Shaping an antibody against a Streptomyces MbtH family protein

The starting design is an antibody Fv whose heavy and light chains both rest against a small MbtH family protein from Streptomyces. Nothing here has been assayed: every structure and every effect on binding is a model's prediction.

The target: MSTHPFEDRDGTYHVLVNAENQHSLWPTRITLPAGWEVALRDQSRDRCLEFIEKNWTDMRPKTLSTSSH

The starting design: VH: QVQLVQSGGEVKKPGASVKVSCKASGYTFRIYAISWVRQAPGQGLEWMGWIIPINGNTNYEQKFQGRVTMTTDTSTGTAYMELRSLTSDDTAVYYCARGMVVFPGTSFPSYEQVWGQGTTVTVSS VL: DIQLTQSPDSLAVSLGERATINCKSSQSLLYSPLNDDALAWYQQKPGQPPKLLIYWNSYRASGVPDRFSGSGSGTDFTLTISSLQAEDVAVYYCQQYYSTPLTFGGGTKVDIK

Backbone model:
Amino acid sequence: MSTHPFEDRDGTYHVLVNAENQHSLWPTRITLPAGWEVALRDQSRDRCLEFIEKNWTDMRPKTLSTSSH
Amino acid sequence: QVQLVQSGGEVKKPGASVKVSCKASGYTFRIYAISWVRQAPGQGLEWMGWIIPINGNTNYEQKFQGRVTMTTDTSTGTAYMELRSLTSDDTAVYYCARGMVVFPGTSFPSYEQVWGQGTTVTVSS
Amino acid sequence: DIQLTQSPDSLAVSLGERATINCKSSQSLLYSPLNDDALAWYQQKPGQPPKLLIYWNSYRASGVPDRFSGSGSGTDFTLTISSLQAEDVAVYYCQQYYSTPLTFGGGTKVDIK
């Protein structure tokens, strides 16, 4: 039984960010989706999740709120 | 282990409100969606909405819009669902469930990896 | 909104025999970036919360016996229990997570014949 790439505890991932400042975990071996840019490249799952928690602090999508970083 | 523990069952009169709590443990609370799903006696599962704790964003199913409020307290790792203007049709078991981190192309929805034990809400006159 | 239609509503299967549950979606659930269908299956026993069995149509959740499998694609999906055990008596639900609102099938009750 294989593990889905998105749920691989030992896999490597990017953190992607879109124009709405939404953050996502993305397996490094899968083609990047349109509309998302790499914010953290090729890290462990735990490091990516830590990055998301630290960096996704906006309470609303960018189109509905003033931007902050 | 990942665990969701809900508040106890409640009996309410029509017109009242109920607020159900869901205490999460064993994972990074802020970055996973919490969905609320209810089940009337003898019936199937009905998705009510979800909340993303990290930014407070919610998405409510249309039939509950205006009657439901979902919130979180990230300092305690607790999610809340408040349903107002109760009627007998709201008698159900209410579940919280943990979804996934947001991923591209779907906005926020995901499968529900872990479920709370359920909270029975009975609305009777 | 995406509707999921399960069939049959109930079935009775002899111990050790195959049970087959169908779920049909009103539109494609294919999530192109992953080339996977955004469909899950849940098991619910009386008095218990639902339990995730299958995610992304064909991946078993941790601890789920290999007699459970998901198949199909696009709009037509099947949950198969290859050799029914007594503990598999439950109601089974499919769920789509392609788009909000999230929706469930109506459920299929599986009993022992």
């Amino acid at each position: 039984m294989s593990t889905h790439p998105f749920e691989d505890r030992d896999g490597t991932y990017h953190v992607l960010v879109n124009a709405e400042n939404q953050h996502s975990l993305w397996p490094t071996r899968i083609t990047l989706p349109a509309g998302w840019e790499v914010a953290l490249r090729d890290q462990s799952r735990d490091r990516c999740l830590e990055f998301i928690e630290k960096n996704w602090t906006d309470m609303r999508p960018k189109t509905l709120s003033t931007s902050s970083h | 282990q990942v665990q969701l523990v809900q508040s106890g069952g409640e009996v309410k009169k029509p017109g009242a409100s109920v607020k159900v709590s869901c205490k999460a443990s064993g994972y990074t609370f802020r970055i996973y969606a919490i969905s609320w799903v209810r089940q009337a006696p003898g019936q199937g599962l009905e998705w009510m909405g979800w909340i993303i704790p990290i930014n407070g964003n919610t998405n409510y199913e249309q039939k509950f819009q205006g009657r439901v409020t979902m919130t979180t307290d990230t300092s305690t790792g607790t999610a809340y669902m408040e349903l107002r203007s109760l009627t007998s049709d709201d008698t159900a078991v209410y579940y919280c469930a943990r979804g996934m981190v947001v991923f591209p192309g779907t906005s926020f929805p995901s499968y529900e990896q872990v479920w709370g034990q359920g909270t029975t809400v009975t609305v009777s006159s | 909104d995406i509707q999921l239609t399960q069939s049959p509503d109930s079935l009775a299967v002899s111990l050790g025999e195959r049970a087959t549950i169908n779920c049909k979606s009103s539109q494609s659930l294919l999530y192109s970036p992953l080339n996977d269908d955004a469909l899950a299956w849940y098991q619910q026993k009386p008095g218990q919360p639902p339990k995730l069995l299958i995610y992304w149509n064909s991946y078993r959740a941790s601890g789920v016996p290999d007699r459970f499998s998901g198949s199909g694609s696009g709009t037509d999906f099947t949950l198969t229990i290859s050799s029914l055990q007594a503990e598999d008596v439950a109601v089974y639900y499919c769920q789509q997570y392609y788009s909000t609102p999230l929706t469930f099938g109506g459920g299929t009750k599986v009993d022992i014949k």

Numbering runs sequentially along each chain, and antibody residues are labelled heavy or light. The third heavy-chain loop, CDR-H3, lies across target F6, E7, S24, W26 and W36. The other heavy loops meet the target helix at L49 and E53 and the stretch beyond it at W56 and M59. The light chain covers the target's N-terminus around H4 and reaches its W26 and I30. Each trial modifies the best design so far, the incumbent, and is judged against it.

Trial 1. Light P33I/W56Y replaces a proline resting on target W26 and a tryptophan against target H4. The predicted binding outlook is neutral, so the incumbent stays. The isoleucine keeps target W26 and adds target P33, while the tyrosine still meets H4. Both seem to do much the same job as their predecessors.

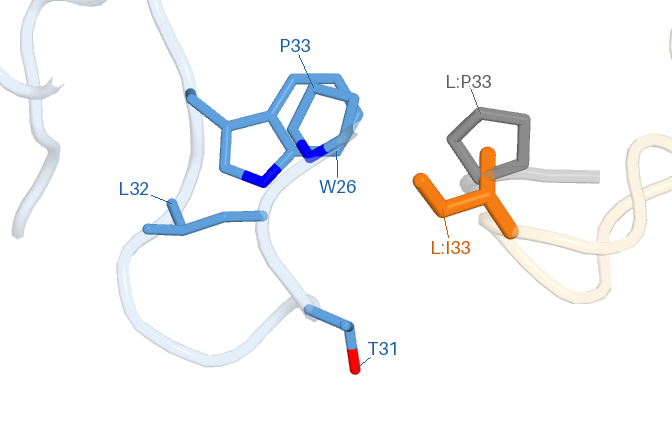
Light P33I near target W26 and P33, with the old side chain gray, the new one orange and target residues blue. Dashes in these pictures mark polar contacts in a single prediction; the discussion ignores those that don't recur across predictions.

Trial 2. Heavy P104L changes a proline set among target S24, W26, P33 and W36, and light D37N changes a residue with no lasting contact. Under this pair, predicted affinity goes up, and both substitutions are carried forward. The leucine lies against the tryptophans, and its backbone hydrogen-bonds to target S24 in place of heavy V102. Heavy G105 gains a backbone bond to target H23, while light P33 leaves target W26. Leucine has the backbone NH that proline lacks, which may explain the gain, although light N37, still away from the target, could contribute.

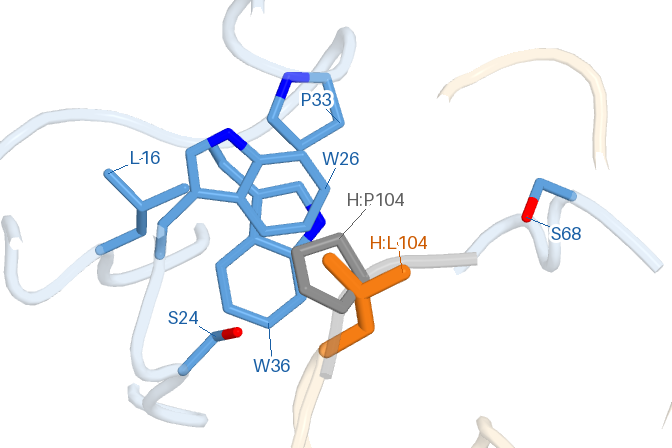
Heavy P104L among target S24, W26, P33 and W36.

Trial 3. Light Y59F removes the hydroxyl from a ring lying on target T3 and H4. With this substitution, the complex is expected to form as readily, and the incumbent stands. Phenylalanine covers target S2, T3 and H4, and heavy V102 picks up target I52. The ring probably matters more than its hydroxyl.

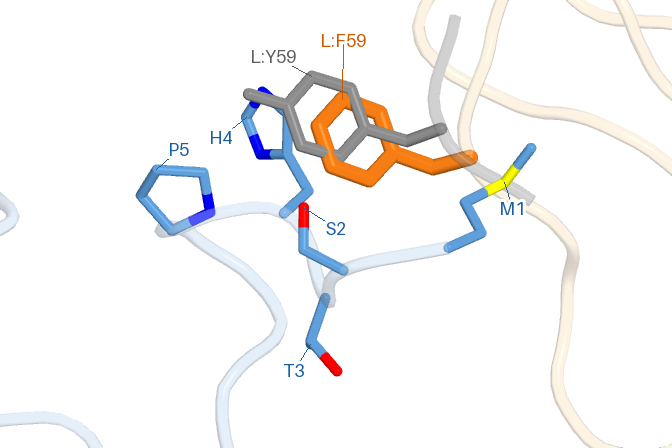
Light Y59F beside target S2, T3 and H4.

Trial 4. Heavy I54L/M100D alters an isoleucine against target W56 and a methionine that grazes target E7. The computed binding outlook is negative. The antibody shifts, the leucine meets target M59 instead, and the aspartate sits near the similarly charged E7. Repulsion, the lost tryptophan contact or both could be responsible.

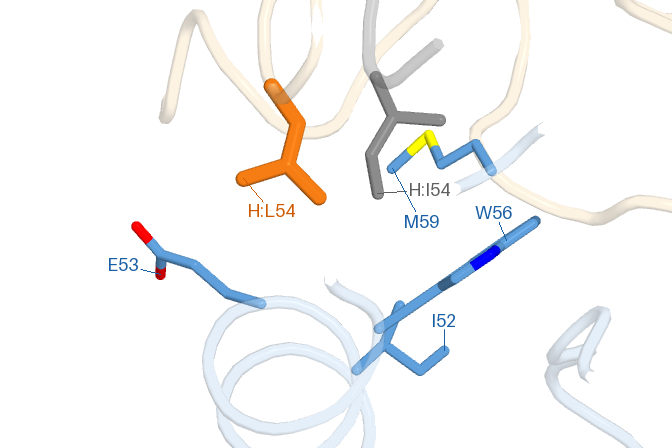
Heavy I54L near target I52, W56 and M59.

Trial 5. Heavy P109T replaces a CDR-H3 proline that has no consistent target partner. Under this substitution, modelled affinity goes down. Threonine finds no partner either, but heavy V102 loses target W56, heavy F103 loses target F6, and heavy L104 loses its bond to target S24. New contacts with target I52 and Q22 do not compensate. The proline probably helps hold the loop in shape.

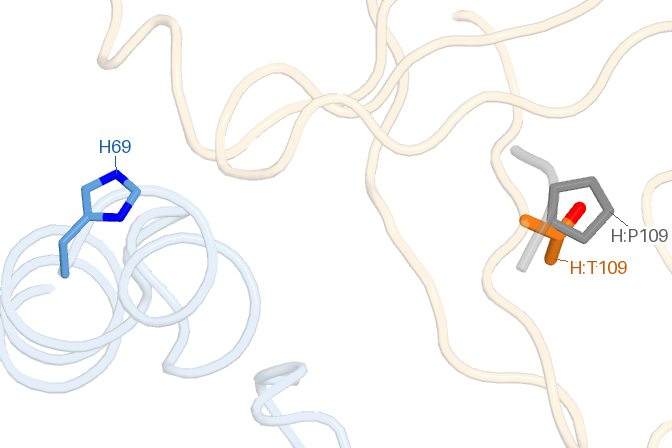
Heavy P109T with target H69.

Trial 6. Heavy I54Y puts an aromatic ring where isoleucine meets target W56. With this change, the complex is predicted to form far less readily. The model cannot place the antibody reliably, so there are no new contacts to read. Tyrosine may simply be too bulky for a spot that suits isoleucine's shape.

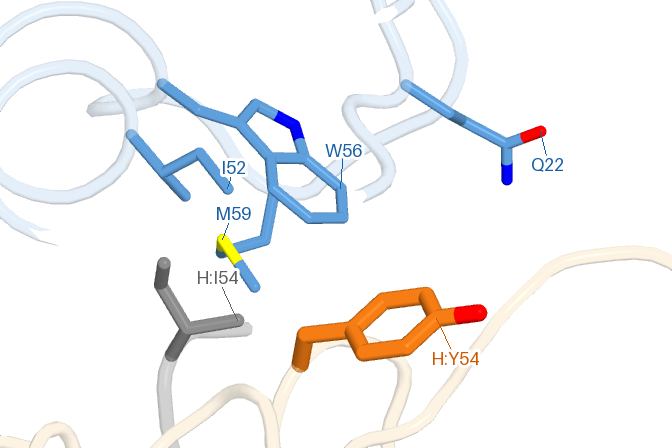
Heavy I54Y near target Q22, I52, W56 and M59.

Trial 7. Light Y55F trims a framework tyrosine that touches target H4 and E7 and hydrogen-bonds to the H4 backbone. The predicted outlook for binding is neutral, and the tyrosine stays. Phenylalanine keeps the ring contacts but loses the bond, while heavy T106 gains one to target Q22. The lost bond may be worth little, or may be offset.

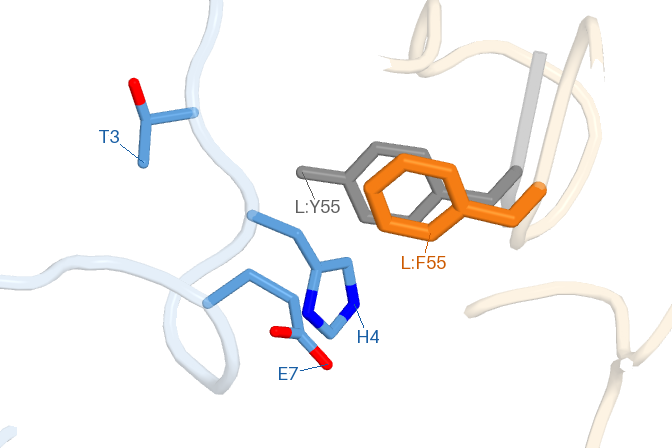
Light Y55F beside target T3, H4 and E7.

Trial 8. Heavy G56S and light Y98W enlarge two residues that have no regular contact with the target. Under these substitutions, computed affinity holds steady, and neither is kept. The new side chains do not engage the target either, which probably explains the indifference.

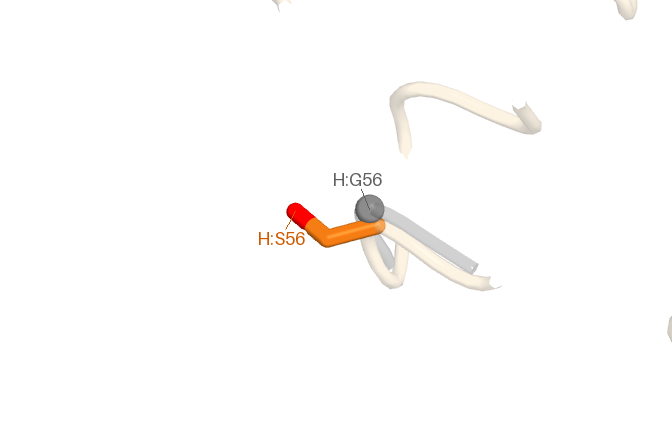
Heavy G56S, with no target residue close enough to draw.

Trial 9. Heavy F103N/L104N swaps in amides for the phenylalanine on target F6 and the leucine on target W26 and W36. After this change, the complex is expected to form less readily. Heavy N103 hydrogen-bonds to target S24, but heavy N104 only brushes target H23 and W36, and the backbone bonds from heavy 104 and 105 disappear. Polar side chains seem a poor match for this aromatic patch, though the two are not tested separately.

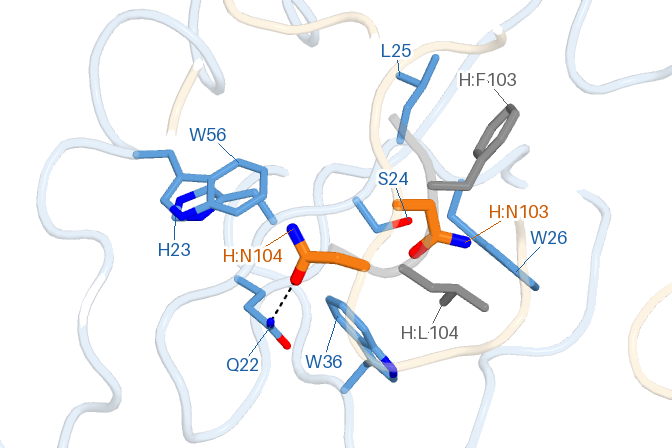
Heavy F103N/L104N near target H23, S24, W26 and W36.

Trial 10. Heavy V101I/L104F enlarges a valine touching target L25 and the leucine against target W26 and W36. The modelled binding outlook is negative. The isoleucine adds target L49. The phenylalanine keeps target S24 and W36 but loses W26, and heavy G105 lets go of target H23. The ring may fit less well than leucine, but the isoleucine could share the blame.

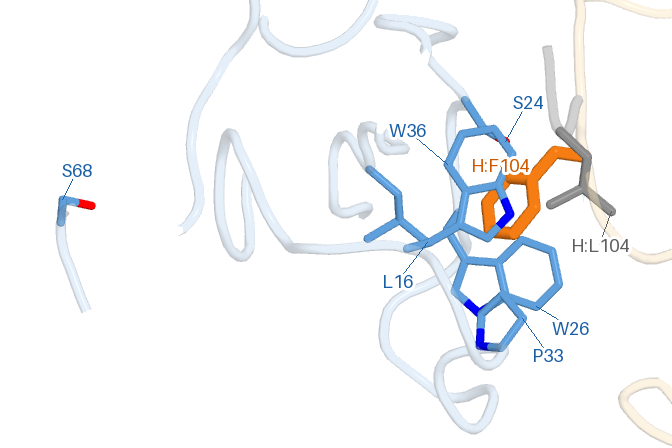
Heavy L104F among target S24, W26, P33 and W36.

Trial 11. Heavy F103V shrinks the side chain that rests on target F6. Under this substitution, predicted affinity goes up, making this the new incumbent. Valine touches both target F6 and W26, and heavy V102 gains a backbone-to-backbone hydrogen bond with target L25. Being β-branched, valine favors an extended backbone, so it plausibly aligns the loop with the target strand while keeping the contact hydrophobic.

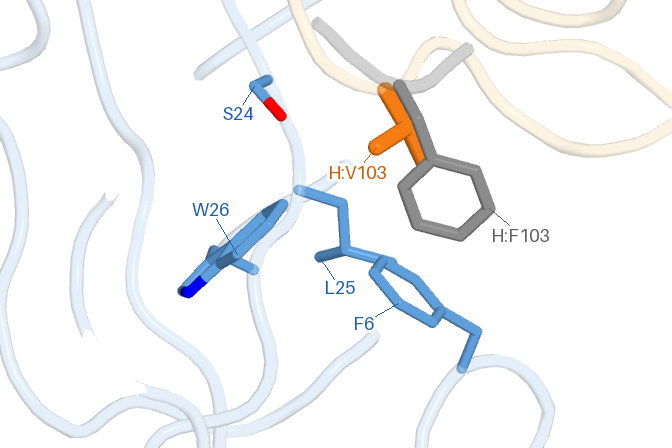
Heavy F103V beside target F6, L25 and W26.

Trial 12. Heavy R30I removes an arginine that forms a salt bridge with target E53 and hydrogen-bonds to its backbone. With isoleucine there, the complex is predicted to form less readily. The new side chain touches E53 but can make neither polar interaction. Heavy I31 also loses target E53, and heavy V102 its bond to target L25. This site appears to prefer a long, positive hydrogen-bond donor.

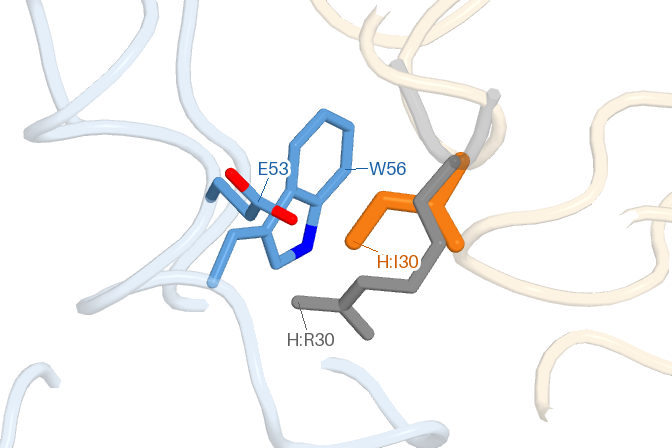
Heavy R30I beside target E53 and W56.

Trial 13. Heavy I54F/Q113N changes the isoleucine on target W56 and shortens a glutamine hydrogen-bonded to target E7. The predicted binding outlook is strongly negative. No dependable arrangement of the complex emerges. The resemblance to trial 6 suggests that a ring at heavy 54 is the trouble, although the asparagine's share is unknown.

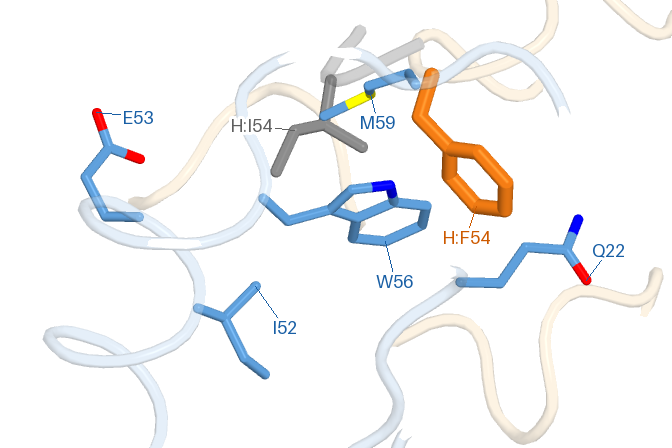
Heavy I54F near target I52, W56 and M59.

Trial 14. Heavy R30K/M100P replaces the arginine paired with target E53 and a methionine now resting on target F6. Under this pair, computed affinity goes down. Lysine bonds to the backbone of target E53 and W56 without the salt bridge, and proline only skims target E7. The CDR-H3 backbone bonds to target H23 and L25 are lost. Proline may distort the loop, and the missing salt bridge may add to the cost.

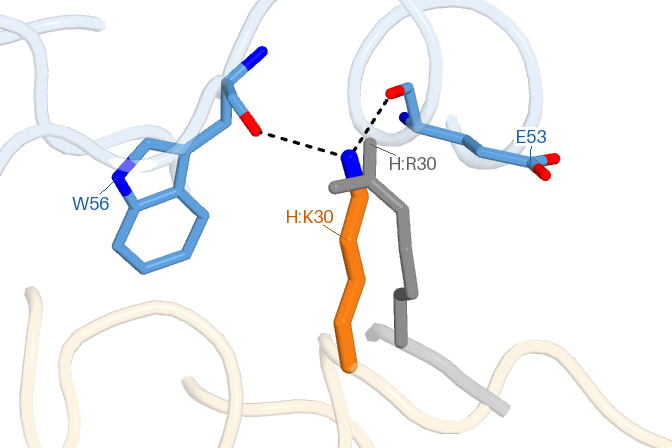
Heavy R30K beside target E53 and W56.

Trial 15. Heavy N57R/L104F changes an asparagine at the fringe of target Q22, R60 and L64, and the leucine against target W26, P33 and W36. With both in place, the complex is expected to form less readily. The arginine settles on no partner, and phenylalanine keeps all the leucine's contacts, so the contacts explain little. Repulsion from target R60 or a poorer fit of the ring is possible.

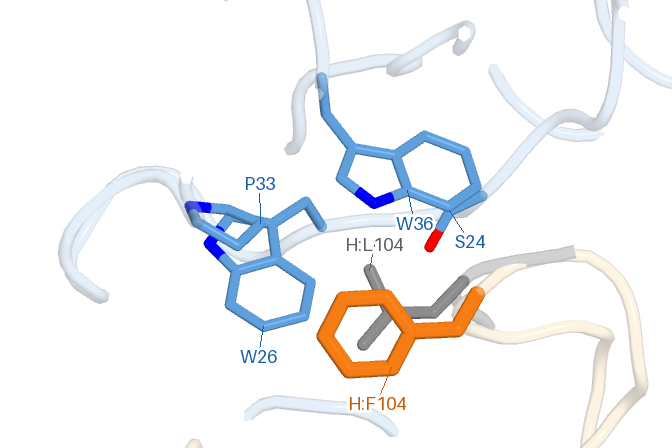
Heavy L104F with target S24, W26, P33 and W36.

Trial 16. Heavy I31D replaces an isoleucine lying on target L49 and E53, while light S58V changes a serine with no persistent contact. The modelled binding outlook is strongly negative. The valine stays clear of the target, the aspartate sits close to the negative E53, and heavy V102 loses target L25 and W56. Trading hydrophobic contact for repulsion is the likeliest cause, though it is not isolated.

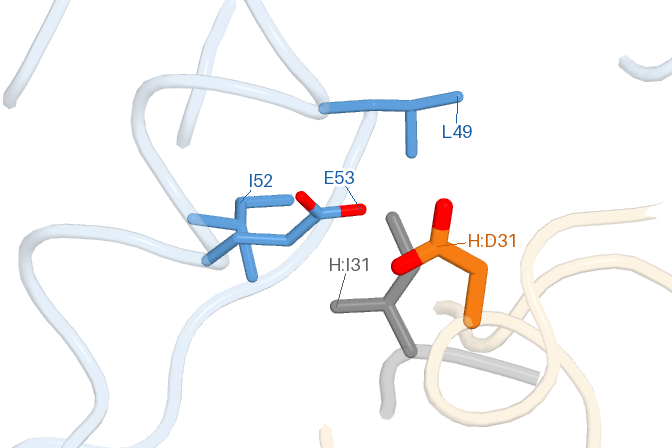
Heavy I31D beside target L49, I52 and E53.

Trial 17. Heavy Y111E replaces a tyrosine hydrogen-bonded to target E7, and light R60M an arginine touching target M1. Under these substitutions, predicted affinity goes up, and both join the incumbent. The methionine does not engage the target, while the glutamate bonds to E7 through its backbone despite their like charges. Heavy S110 takes over from heavy Q113 in bonding target E7, heavy F108 reaches target F6, and light P33 regains target W26, though the backbone bonds to target H23 and L25 go. A resettled loop may outweigh the repulsion, but neither substitution can be credited alone.

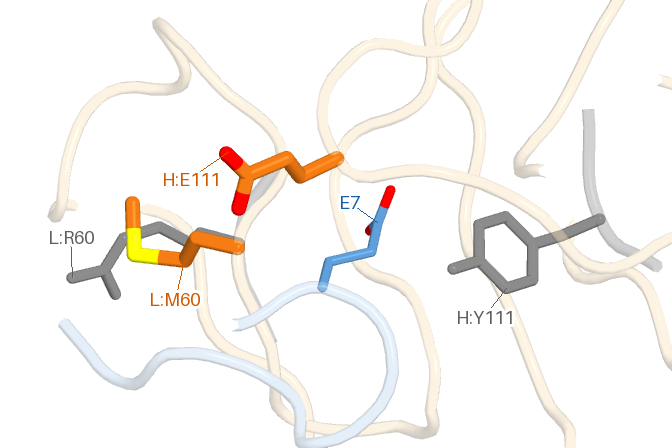
Heavy Y111E and light R60M with target E7, the old binder laid onto the new pose.

Trial 18. Heavy I52Y/F108P changes an isoleucine that just reaches target W56 and the phenylalanine on target F6. With this pair, the complex is predicted to form far less readily. Neither new residue holds on to the target, heavy V103 leaves target W26, and heavy E111 and light Y55 lose their hydrogen bonds to target E7. Proline may both remove a useful ring and bend the loop, although the tyrosine's bulk could also matter.

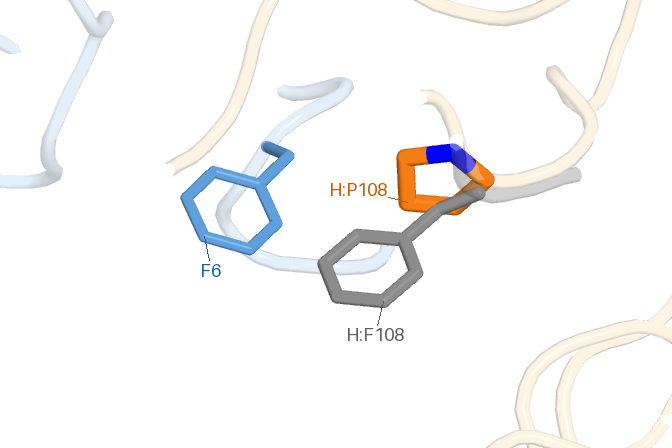
Heavy F108P beside target F6.

The best design overall comes from trial 17 and carries heavy F103V/P104L/Y111E with light D37N/R60M. It is predicted to bind far better than the starting design, and its interface is modelled with confidence.

Its sequence: VH: QVQLVQSGGEVKKPGASVKVSCKASGYTFRIYAISWVRQAPGQGLEWMGWIIPINGNTNYEQKFQGRVTMTTDTSTGTAYMELRSLTSDDTAVYYCARGMVVVLGTSFPSEEQVWGQGTTVTVSS VL: DIQLTQSPDSLAVSLGERATINCKSSQSLLYSPLNDNALAWYQQKPGQPPKLLIYWNSYMASGVPDRFSGSGSGTDFTLTISSLQAEDVAVYYCQQYYSTPLTFGGGTKVDIK

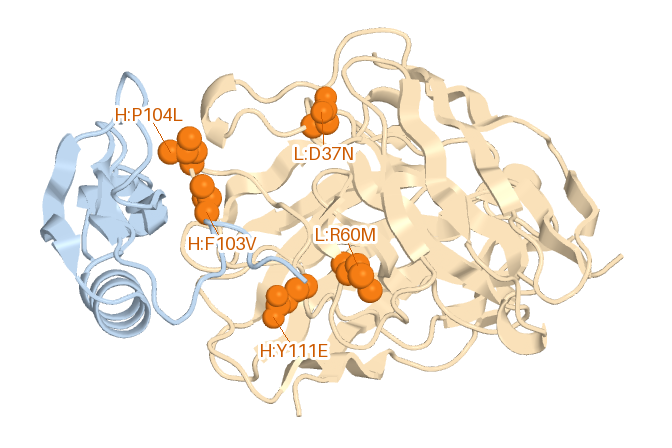
The whole final complex, with the target pale blue, the binder pale orange and side chains that differ from the start as orange spheres.

The predictions favor a binder that covers target F6, W26 and W36 with hydrophobic CDR-H3 side chains: valine at heavy 103, leucine at heavy 104 with its backbone bonded to target S24, and phenylalanine at heavy 108. The valine is the only gain isolated by a single substitution. Proline at heavy 109 appears to support this loop. Around the target helix, they favor arginine at heavy 30 for target E53, and isoleucine at heavy 31 and 54 for target I52 and W56. Target E7 takes hydrogen bonds from heavy S110, the heavy 111 backbone and light Y55. Aromatic rings at light 55, 56 and 59 line the target's N-terminus and tolerate conservative swaps.

The predictions argue against a ring at heavy 54, isoleucine at heavy 30 and threonine at heavy 109. Less certainly, because the evidence comes from pairs, they disfavor aspartate at heavy 31 or 100, asparagine at heavy 103 and 104, phenylalanine at heavy 104, and proline at heavy 100 or 108. Like charge near the target's glutamates calls for caution, although heavy E111 suggests it can be tolerated when the surrounding loop gains contacts.